Interviewer: Which residue stands out at this site?

Designer: A phenylalanine on a helix of the target, nucleoside diphosphate kinase from Lactobacillales. Leucine and isoleucine side chains of a 90-residue minibinder gather around it.

Interviewer: The target reads: MGQERTLILVKPDGVSQGHIGEVITRLERKGYQIEALKVTYATRAQLDQHYQDKIDKPFYPEMVKYMQEGPIVAIIASGISVVDVFRRMAGQTNVLEADFGTIRGDFGRQWSDGVMRNVVHSSDSVEHAEREIGIWFN

The starting binder reads: GVLIVRQDEDGTVTVSDEDGRPVLIMRFRRPVTKRQLLREAEDEFRDLLQEARAKGLRDEDDQEGLQILKNVMQRLRRAIAADEAAARRR

Here is the predicted structure of the unmutated complex.
């Protein structure tokens, strides 16, 4: 359980709904360091690398469309167990099932267009976190 | 929202939202009906669910994909019902 890094993305709905500050605050309140932070626009090349095992799926266009709806915020956070802890802080992927107290449970919304938007991306392992950091902060 | 279904000459079927943004793309060797497209989306949902279960349901991108497919299937079913109702009135 050594020091590790994770990649966090505040997705376009998290940015447009004004939740960037809340994500930062929860990280710092939990005692994690913010190693890097930037506002960026996801390119198709970045998304293809990020979602590489999904690019041939017929639903991939919806994933790209969502992530390119507006700017995102990329964050490198570091600390003991940060990958698993931030996944818990983010909550369940379906925002309608996410517990209150989690980012998705508190800030996730049902949208009238039926698109599931879930506020943040959270790396699912240390190995994936390091690969994803390389994609978004190269 | 309303889904728009278009099939190109090369067999690519694009399902788009009302703003023209693609939400699903599939390829067929021949023209397909909305009902055939629905069956293919249902097959893709089943296949993805099997893949997701093999990974212990922990892959969030799989969960997002399953929800996208579910939403498209629901909208296709509504569009098919509307087409069939309109056809009965003629």
């Amino acid at each position: 359980m050594g020091q590790e890094r994770t990649l966090i993305l505040v997705k376009p709905d998290g940015v447009s709904q004004g939740h960037i500050g809340e994500v930062i605050t929860r990280l710092e309140r939990k005692g994690y360091q913010i190693e890097a932070l930037k506002v960026t626009y996801a390119t198709r090349a970045q998304l293809d690398q990020h979602y590489q095992d999904k690019i041939d799926k017929p639903f991939y266009p919806e994933m790209v469309k969502y992530m390119q709806e507006g700017p995102i915020v990329a964050i490198i956070a570091s600390g003991i167990s940060v990958v698993d802890v931030f996944r818990r802080m983010a909550g369940q992927t379906n925002v309608l099932e996410a517990d209150f107290g989690t980012i998705r449970g508190d800030f996730g919304r049902q949208w009238s267009d039926g698109v599931m938007r879930n506020v943040v991306h959270s790396s699912d392992s240390v190995e994936h976190a390091e690969r994803e950091i390389g994609i978004w902060f190269n | 929202g309303v889904l728009i279904v278009r099939q190109d000459e090369d067999g690519t079927v694009t399902v788009s939202d009302e703003d023209g943004r693609p939400v699903l793309i599939m390829r067929f060797r021949r023209p397909v009906t909305k009902r055939q497209l629905l069956r293919e989306a249902e097959d893709e949902f089943r296949d993805l669910l099997q893949e997701a279960r093999a990974k212990g349901l922990r892959d969030e991108d799989d969960q997002e994909g399953l929800q996208i497919l579910k939403n498209v299937m629901q909208r296709l079913r509504r569009a098919i019902a509307a087409d069939e109702a309109a056809a009965r009135r003629r």

What kind of evidence do we have?

Designer: Every structure and outcome here is computed, and none is measured. Each trial is compared with the parent sequence, the best design so far.

Interviewer: What comes of mutating the binder's Pro22 to Asp and Gln67 to Ser?

Designer: Predicted binding is about unchanged. Loop position 22 loosens its contact with target Pro61, while Ser67 still rests against target Met116.

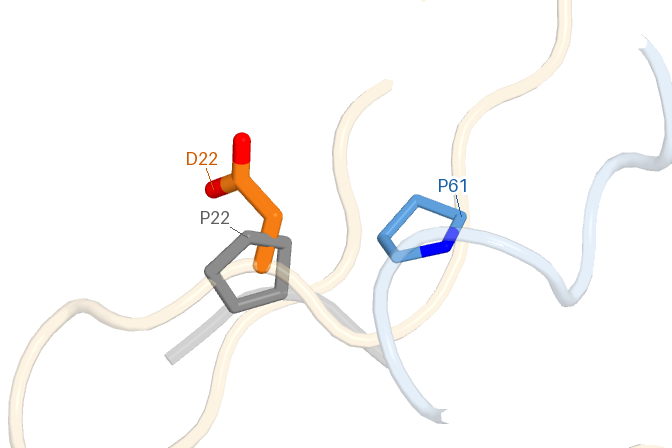
Pro22 to Asp beside target Pro61, with the old side chain gray, the new one orange and the target blue. Here and below, any dashes link polar atoms that lie close in one sampled model; the description keeps to bonds found in a majority of the models.

Interviewer: And Asp61 to Trp with Gly65 to Tyr?

Designer: That ranks far worse. On the binder's second helix, position 61 leaves target Tyr51, Lys54 and Met63 for His128 and Arg131, while Tyr65 presses against target Phe59, which glycine only grazes. The binder shifts, perhaps to accommodate the rings.

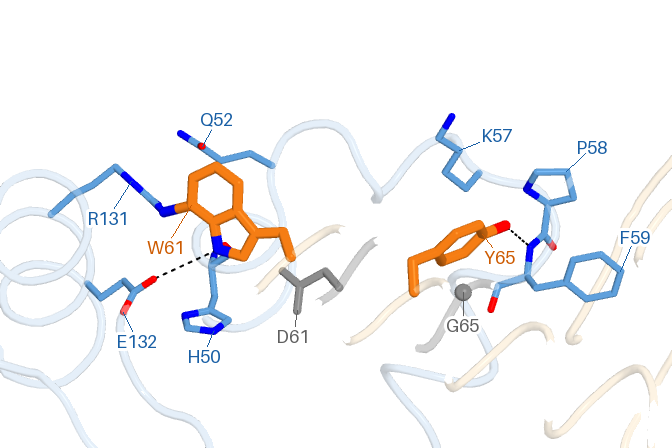
Asp61 to Trp and Gly65 to Tyr, with target His50, Phe59, Arg131 and Glu132.

Interviewer: Pro22 to Ile and Ile25 to Phe?

Designer: The predicted effect is negative. Phe25 preserves the third strand's backbone hydrogen bond to target Pro58, but Ile22 only skims target Pro61, and binder Asp17 loses its salt bridge to target Lys65.

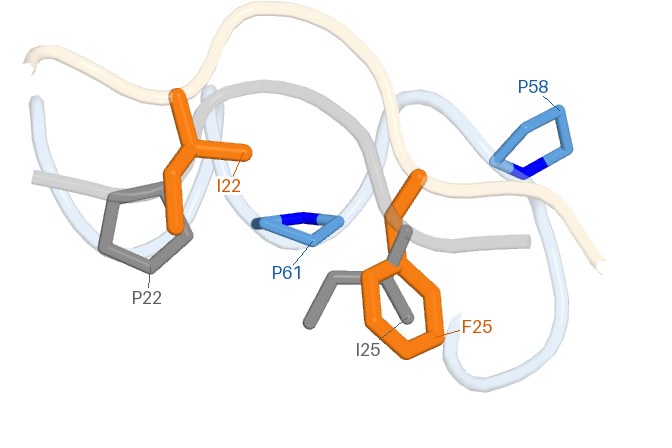
Ile25 to Phe and Pro22 to Ile, with target Pro58 and Pro61.

Interviewer: What about Glu44 to Asp and Asp59 to Glu?

Designer: Predicted binding is reduced. The shorter Asp44 hardly reaches target Pro58, and the longer Glu59 loses the salt bridge to target Lys54, lying near the target's Asp53 and Asp124. Keeping a charge does not guarantee keeping its partner.

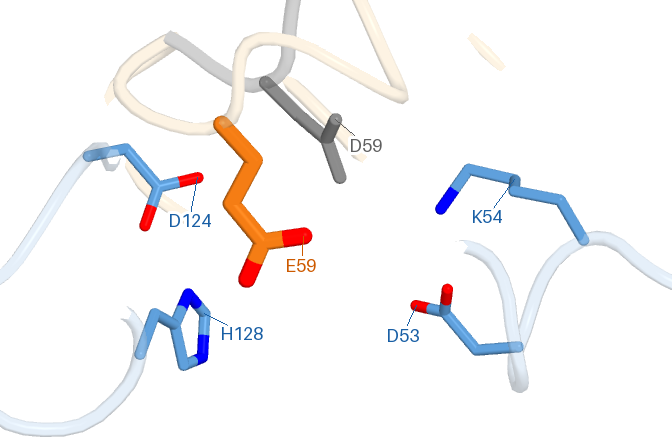
Asp59 to Glu, with target Asp53, Lys54, Asp124 and His128.

Interviewer: Ile25 to Thr with Glu44 to Met?

Designer: It scores below the parent sequence. Met44 still meets target Pro58. Thr25 keeps its backbone bond but loses target Pro61, suggesting that a small polar side chain covers that ring poorly.

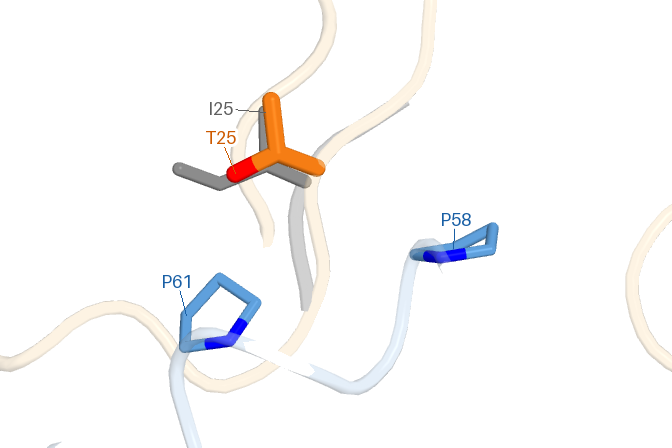
Ile25 to Thr, with target Pro58 and Pro61.

Interviewer: And Ile25 to Thr with Ile68 to Val?

Designer: This ranks worse too. Val68 retains the contacts with target Phe59 and Glu62, while Thr25 again lets go of target Pro61. That casts suspicion on threonine without isolating it.

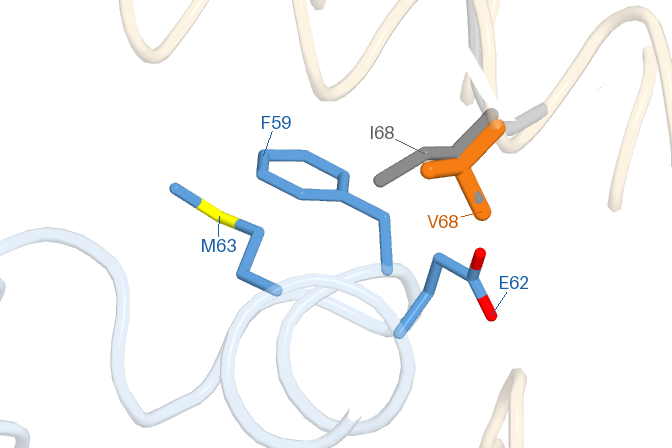
Ile68 to Val, with target Phe59, Glu62 and Met63.

Interviewer: Ile25 to Phe and Asp61 to Tyr?

Designer: The design is predicted to bind more weakly. Position 25 keeps its contacts, and Tyr61 gains hydrogen bonds to target His50, Arg131 and Glu132. However, the links from binder Asp59 to target Lys54 and from binder Glu64 to target Asn118 break, which may outweigh those gains.

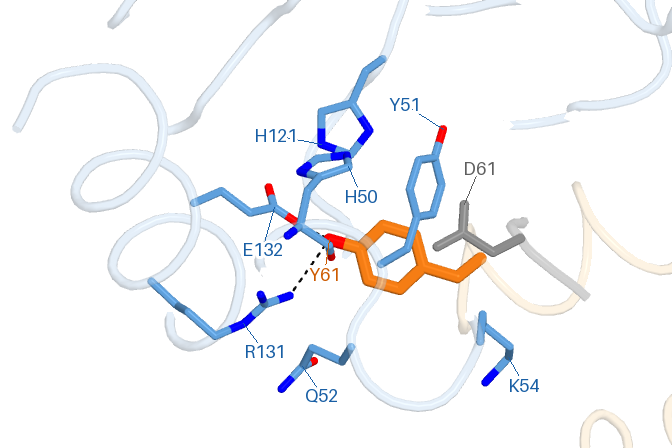
Asp61 to Tyr, with target His50, Tyr51, Lys54, Arg131 and Glu132.

Interviewer: How do Ile68 to Phe and Arg75 to Ile fare?

Designer: They score far below the parent sequence. Phe68 still touches target Phe59 and Glu62, but isoleucine cannot replace arginine's hydrogen bond to the backbone of target Asp113. Binder residues 22 to 24 also lose contacts, possibly displaced by the larger ring.

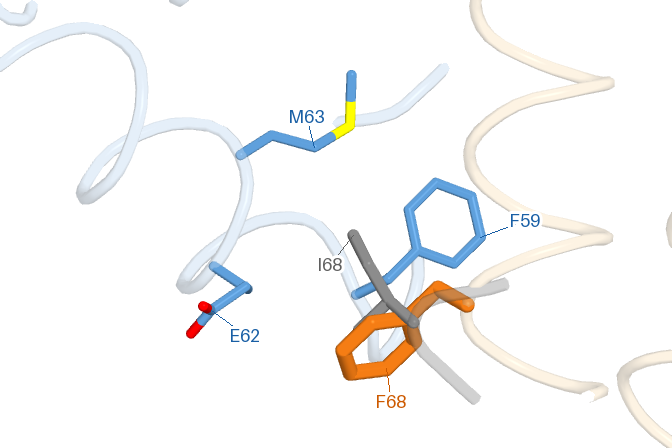
Ile68 to Phe, with target Phe59, Glu62 and Met63.

Interviewer: Leu24 to Pro and Arg58 to Lys?

Designer: Predicted binding is reduced. Position 24 loses target Pro58 and Phe59, plausibly because proline suits strands poorly. Position 58 also loses its backbone hydrogen bond to target Arg87, although binder Glu60 gains a salt bridge there.

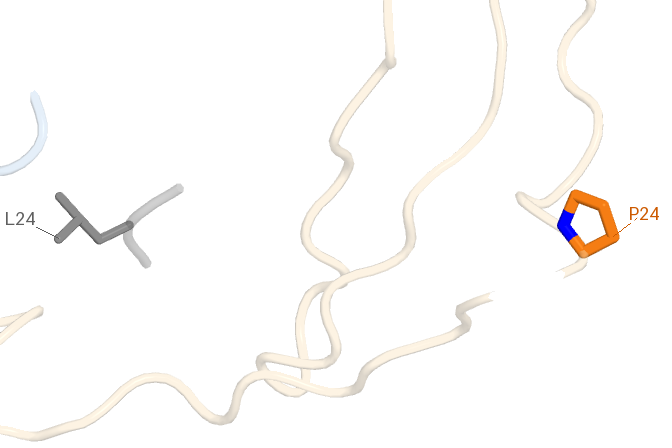
Leu24 to Pro, with the old binder laid onto the new pose.

Interviewer: Val23 to Ile and Ile25 to Arg?

Designer: The pair ranks about the same. Ile23 adds a backbone hydrogen bond with target Glu62. Arg25 keeps the bond to target Pro58 and lies against Pro61, presumably through its long hydrocarbon stem.

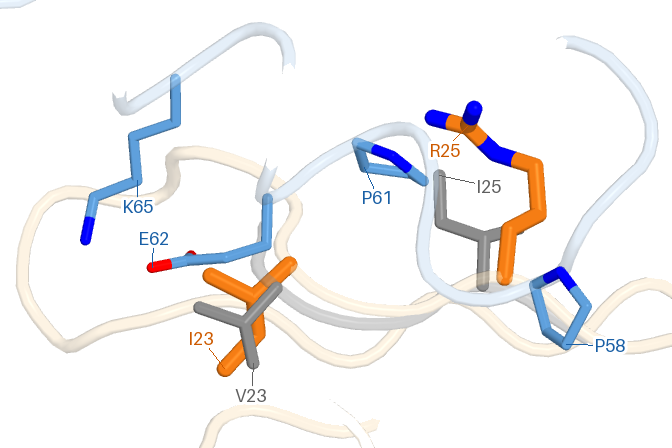
Val23 to Ile and Ile25 to Arg, with target Pro58, Pro61, Glu62 and Lys65.

Interviewer: What about Gly65 to Thr and Gln67 to Val?

Designer: The predicted effect is negative. Thr65 meets target Lys54 and Phe59, and position 67 trades target Met116 for Thr93. Salt bridges to target Lys54 and Lys57 disappear, perhaps through crowding at binder position 65.

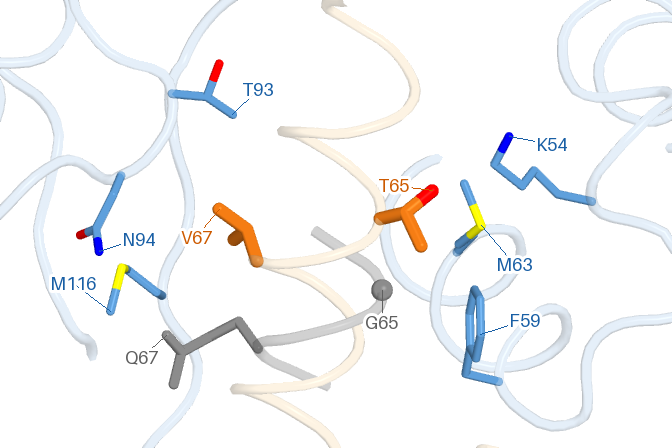
Gln67 to Val and Gly65 to Thr, with target Lys54, Phe59, Thr93 and Met116.

Interviewer: Val23 to Ile with Ala41 to Val?

Designer: This ranks far better and becomes the parent sequence. Ile23 again bonds to the backbone of target Glu62, while position 41, in the first helix, has no stable target contact before or after. That bond also appears in the neutral trial with Arg25, so the contacts don't explain the gain. Valine might help the binder's own packing.

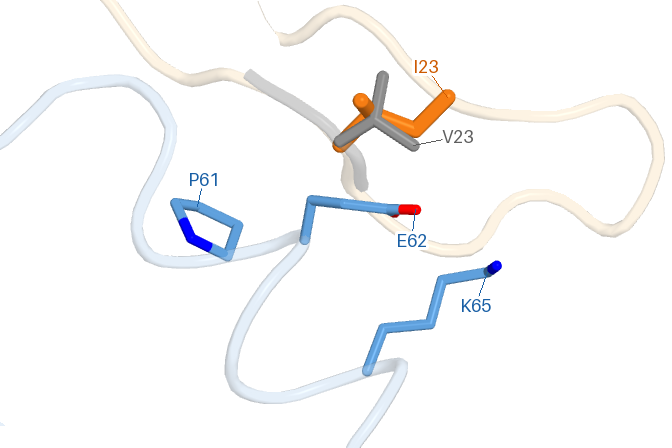
Val23 to Ile, with target Pro61, Glu62 and Lys65.

Interviewer: Arg21 to Met and Ile25 to Arg?

Designer: The design is predicted to bind more tightly, and both mutations carry forward. Both positions keep their contacts, and binder Asp19 gains a salt bridge to target Lys65. Removing a positive charge beside that lysine may help, though neither mutation is isolated.

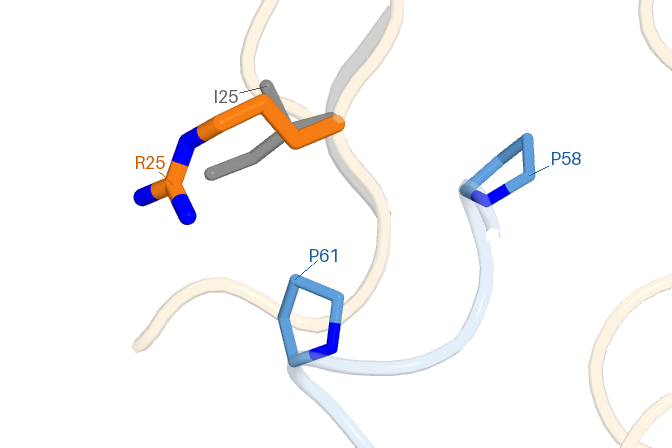
Ile25 to Arg, with target Pro58 and Pro61.

Interviewer: Pro22 to Ile and Asn71 to Ala?

Designer: Predicted binding is greatly reduced. Ile22 gains contact with target Pro61, but Ala71 scarcely reaches target Gly114, where asparagine rests, and binder Asp19 loses its salt bridge. Proline may help shape the loop, although the earlier Asp22 is tolerated.

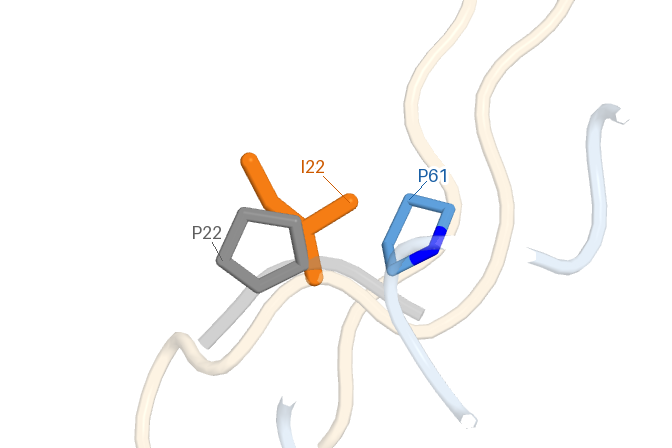
Pro22 to Ile, with target Pro61.

Interviewer: And Leu24 to Phe with Asp59 to Glu?

Designer: That ranks far worse. Phe24 stays on target Pro58, but Glu59 again gives up target Lys54 and sits near target Asp53 and Asp124, where repulsion is likely. Binder Asp19's salt bridge goes too.

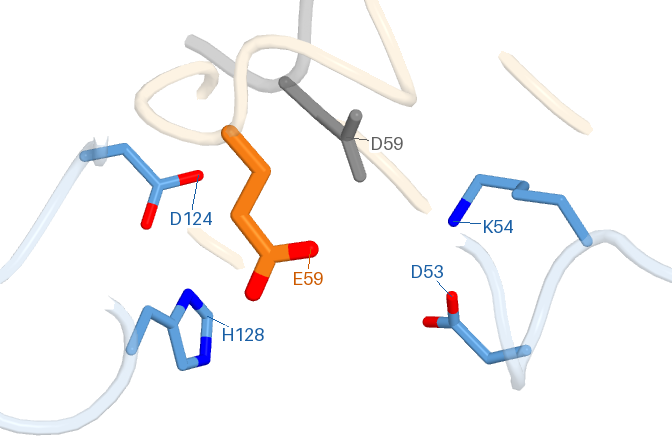
Asp59 to Glu, with target Asp53, Lys54, Asp124 and His128.

Interviewer: Asp61 to Glu and Gly65 to Ala?

Designer: Predicted binding is essentially unchanged, so the parent sequence stays. Glu61 keeps target Tyr51 and Met63 while escaping Asp53's like charge, and Ala65 settles against target Phe59. Losing the bridge from binder Glu51 to target Lys57 may offset that.

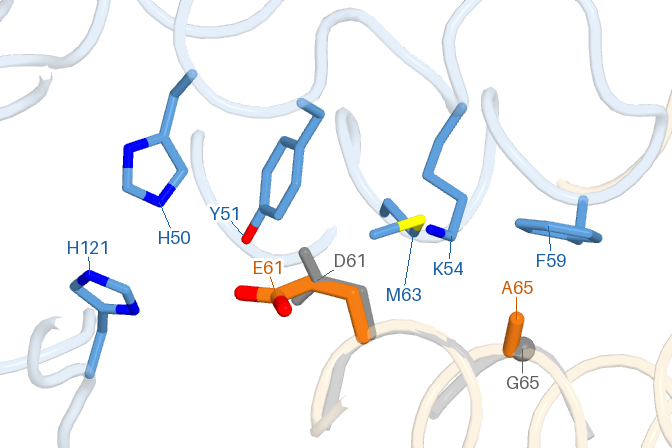
Asp61 to Glu and Gly65 to Ala, with target Tyr51, Lys54, Phe59 and Met63.

Interviewer: Asp59 to Tyr and Gly65 to Met?

Designer: The predicted effect is strongly negative. Tyr59 exchanges the salt bridge to target Lys54 for contact with target Asp124 and His128. Met65 lies against target Lys54, Phe59 and Met63, yet polar links elsewhere break, again suggesting crowding.

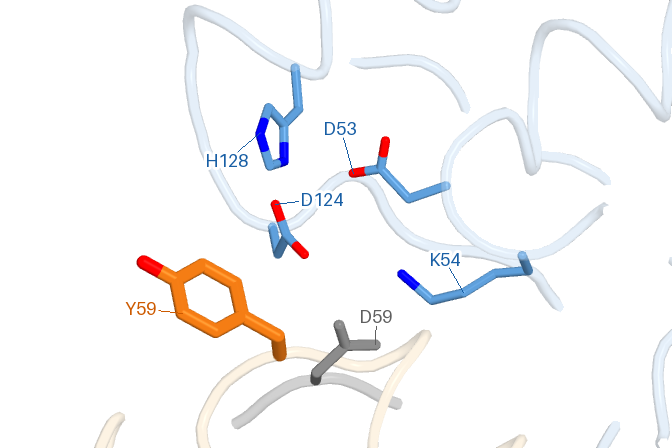
Asp59 to Tyr, with target Asp53, Lys54, Asp124 and His128.

Interviewer: Ile23 to Phe and Leu48 to Ala?

Designer: It scores far below the parent sequence. Phe23 keeps its contacts with target Glu62, whereas Ala48 no longer reaches target Phe59. Uncovering that ring is a plausible cause, though Phe23's bulk may contribute.

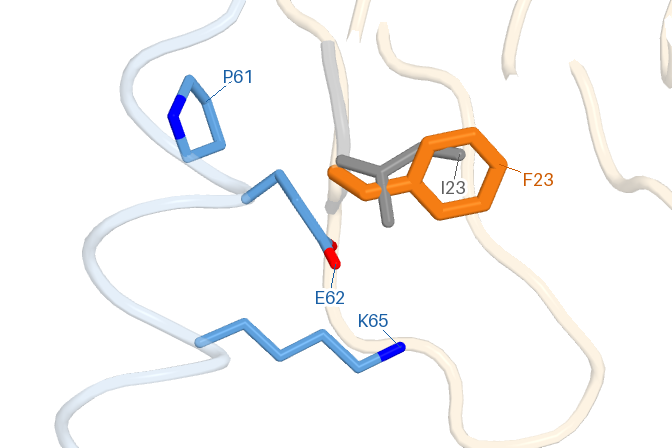
Ile23 to Phe, with target Pro61, Glu62 and Lys65.

Interviewer: Which design ranks best overall?

Designer: The one carrying Arg21 to Met, Val23 to Ile, Ile25 to Arg and Ala41 to Val. It ranks far better than the start, and its interface is predicted with confidence.

Its sequence is: GVLIVRQDEDGTVTVSDEDGMPILRMRFRRPVTKRQLLREVEDEFRDLLQEARAKGLRDEDDQEGLQILKNVMQRLRRAIAADEAAARRR

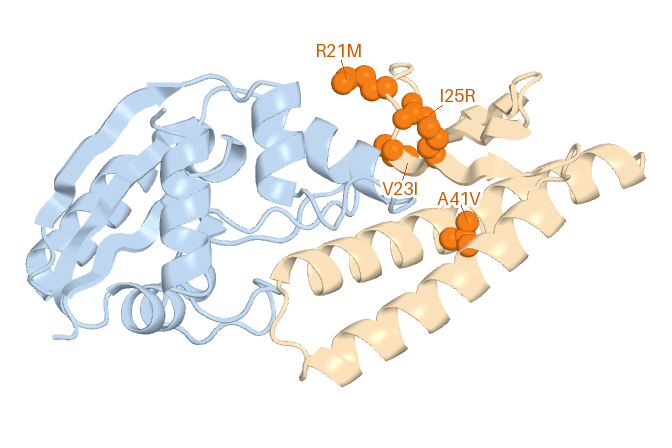
The whole final complex, with the target pale blue, the binder pale orange and side chains that differ from the start as orange spheres.

Interviewer: So what does this target want from a binder?

Designer: The predictions favor aliphatic side chains around target Phe59, supplied by binder Leu48, Ile68 and Leu69. Alongside, the binder's strand bonds through the backbones of Ile23 and Arg25 to target Glu62 and Pro58, with Leu24 between them and a long side chain over target Pro61. Val41 is favored together with Ile23, and Met21 together with Arg25.

They also favor acids facing the target's positive charges: binder Asp17 and Asp19 at Lys65, Glu51 at Lys57, Asp59 and Asp62 at Lys54, Glu60 at Arg104, and Glu64 at Lys11.

Because the mutations come in pairs, what to avoid is an inference. On the binder, the predictions disfavor anything larger than alanine at 65, aromatic rings at 61, threonine at 25, proline or phenylalanine in the contacting strand, and replacing Asp59. Designs that shorten Leu48 or Asn71, or enlarge Ile68, also rank far worse.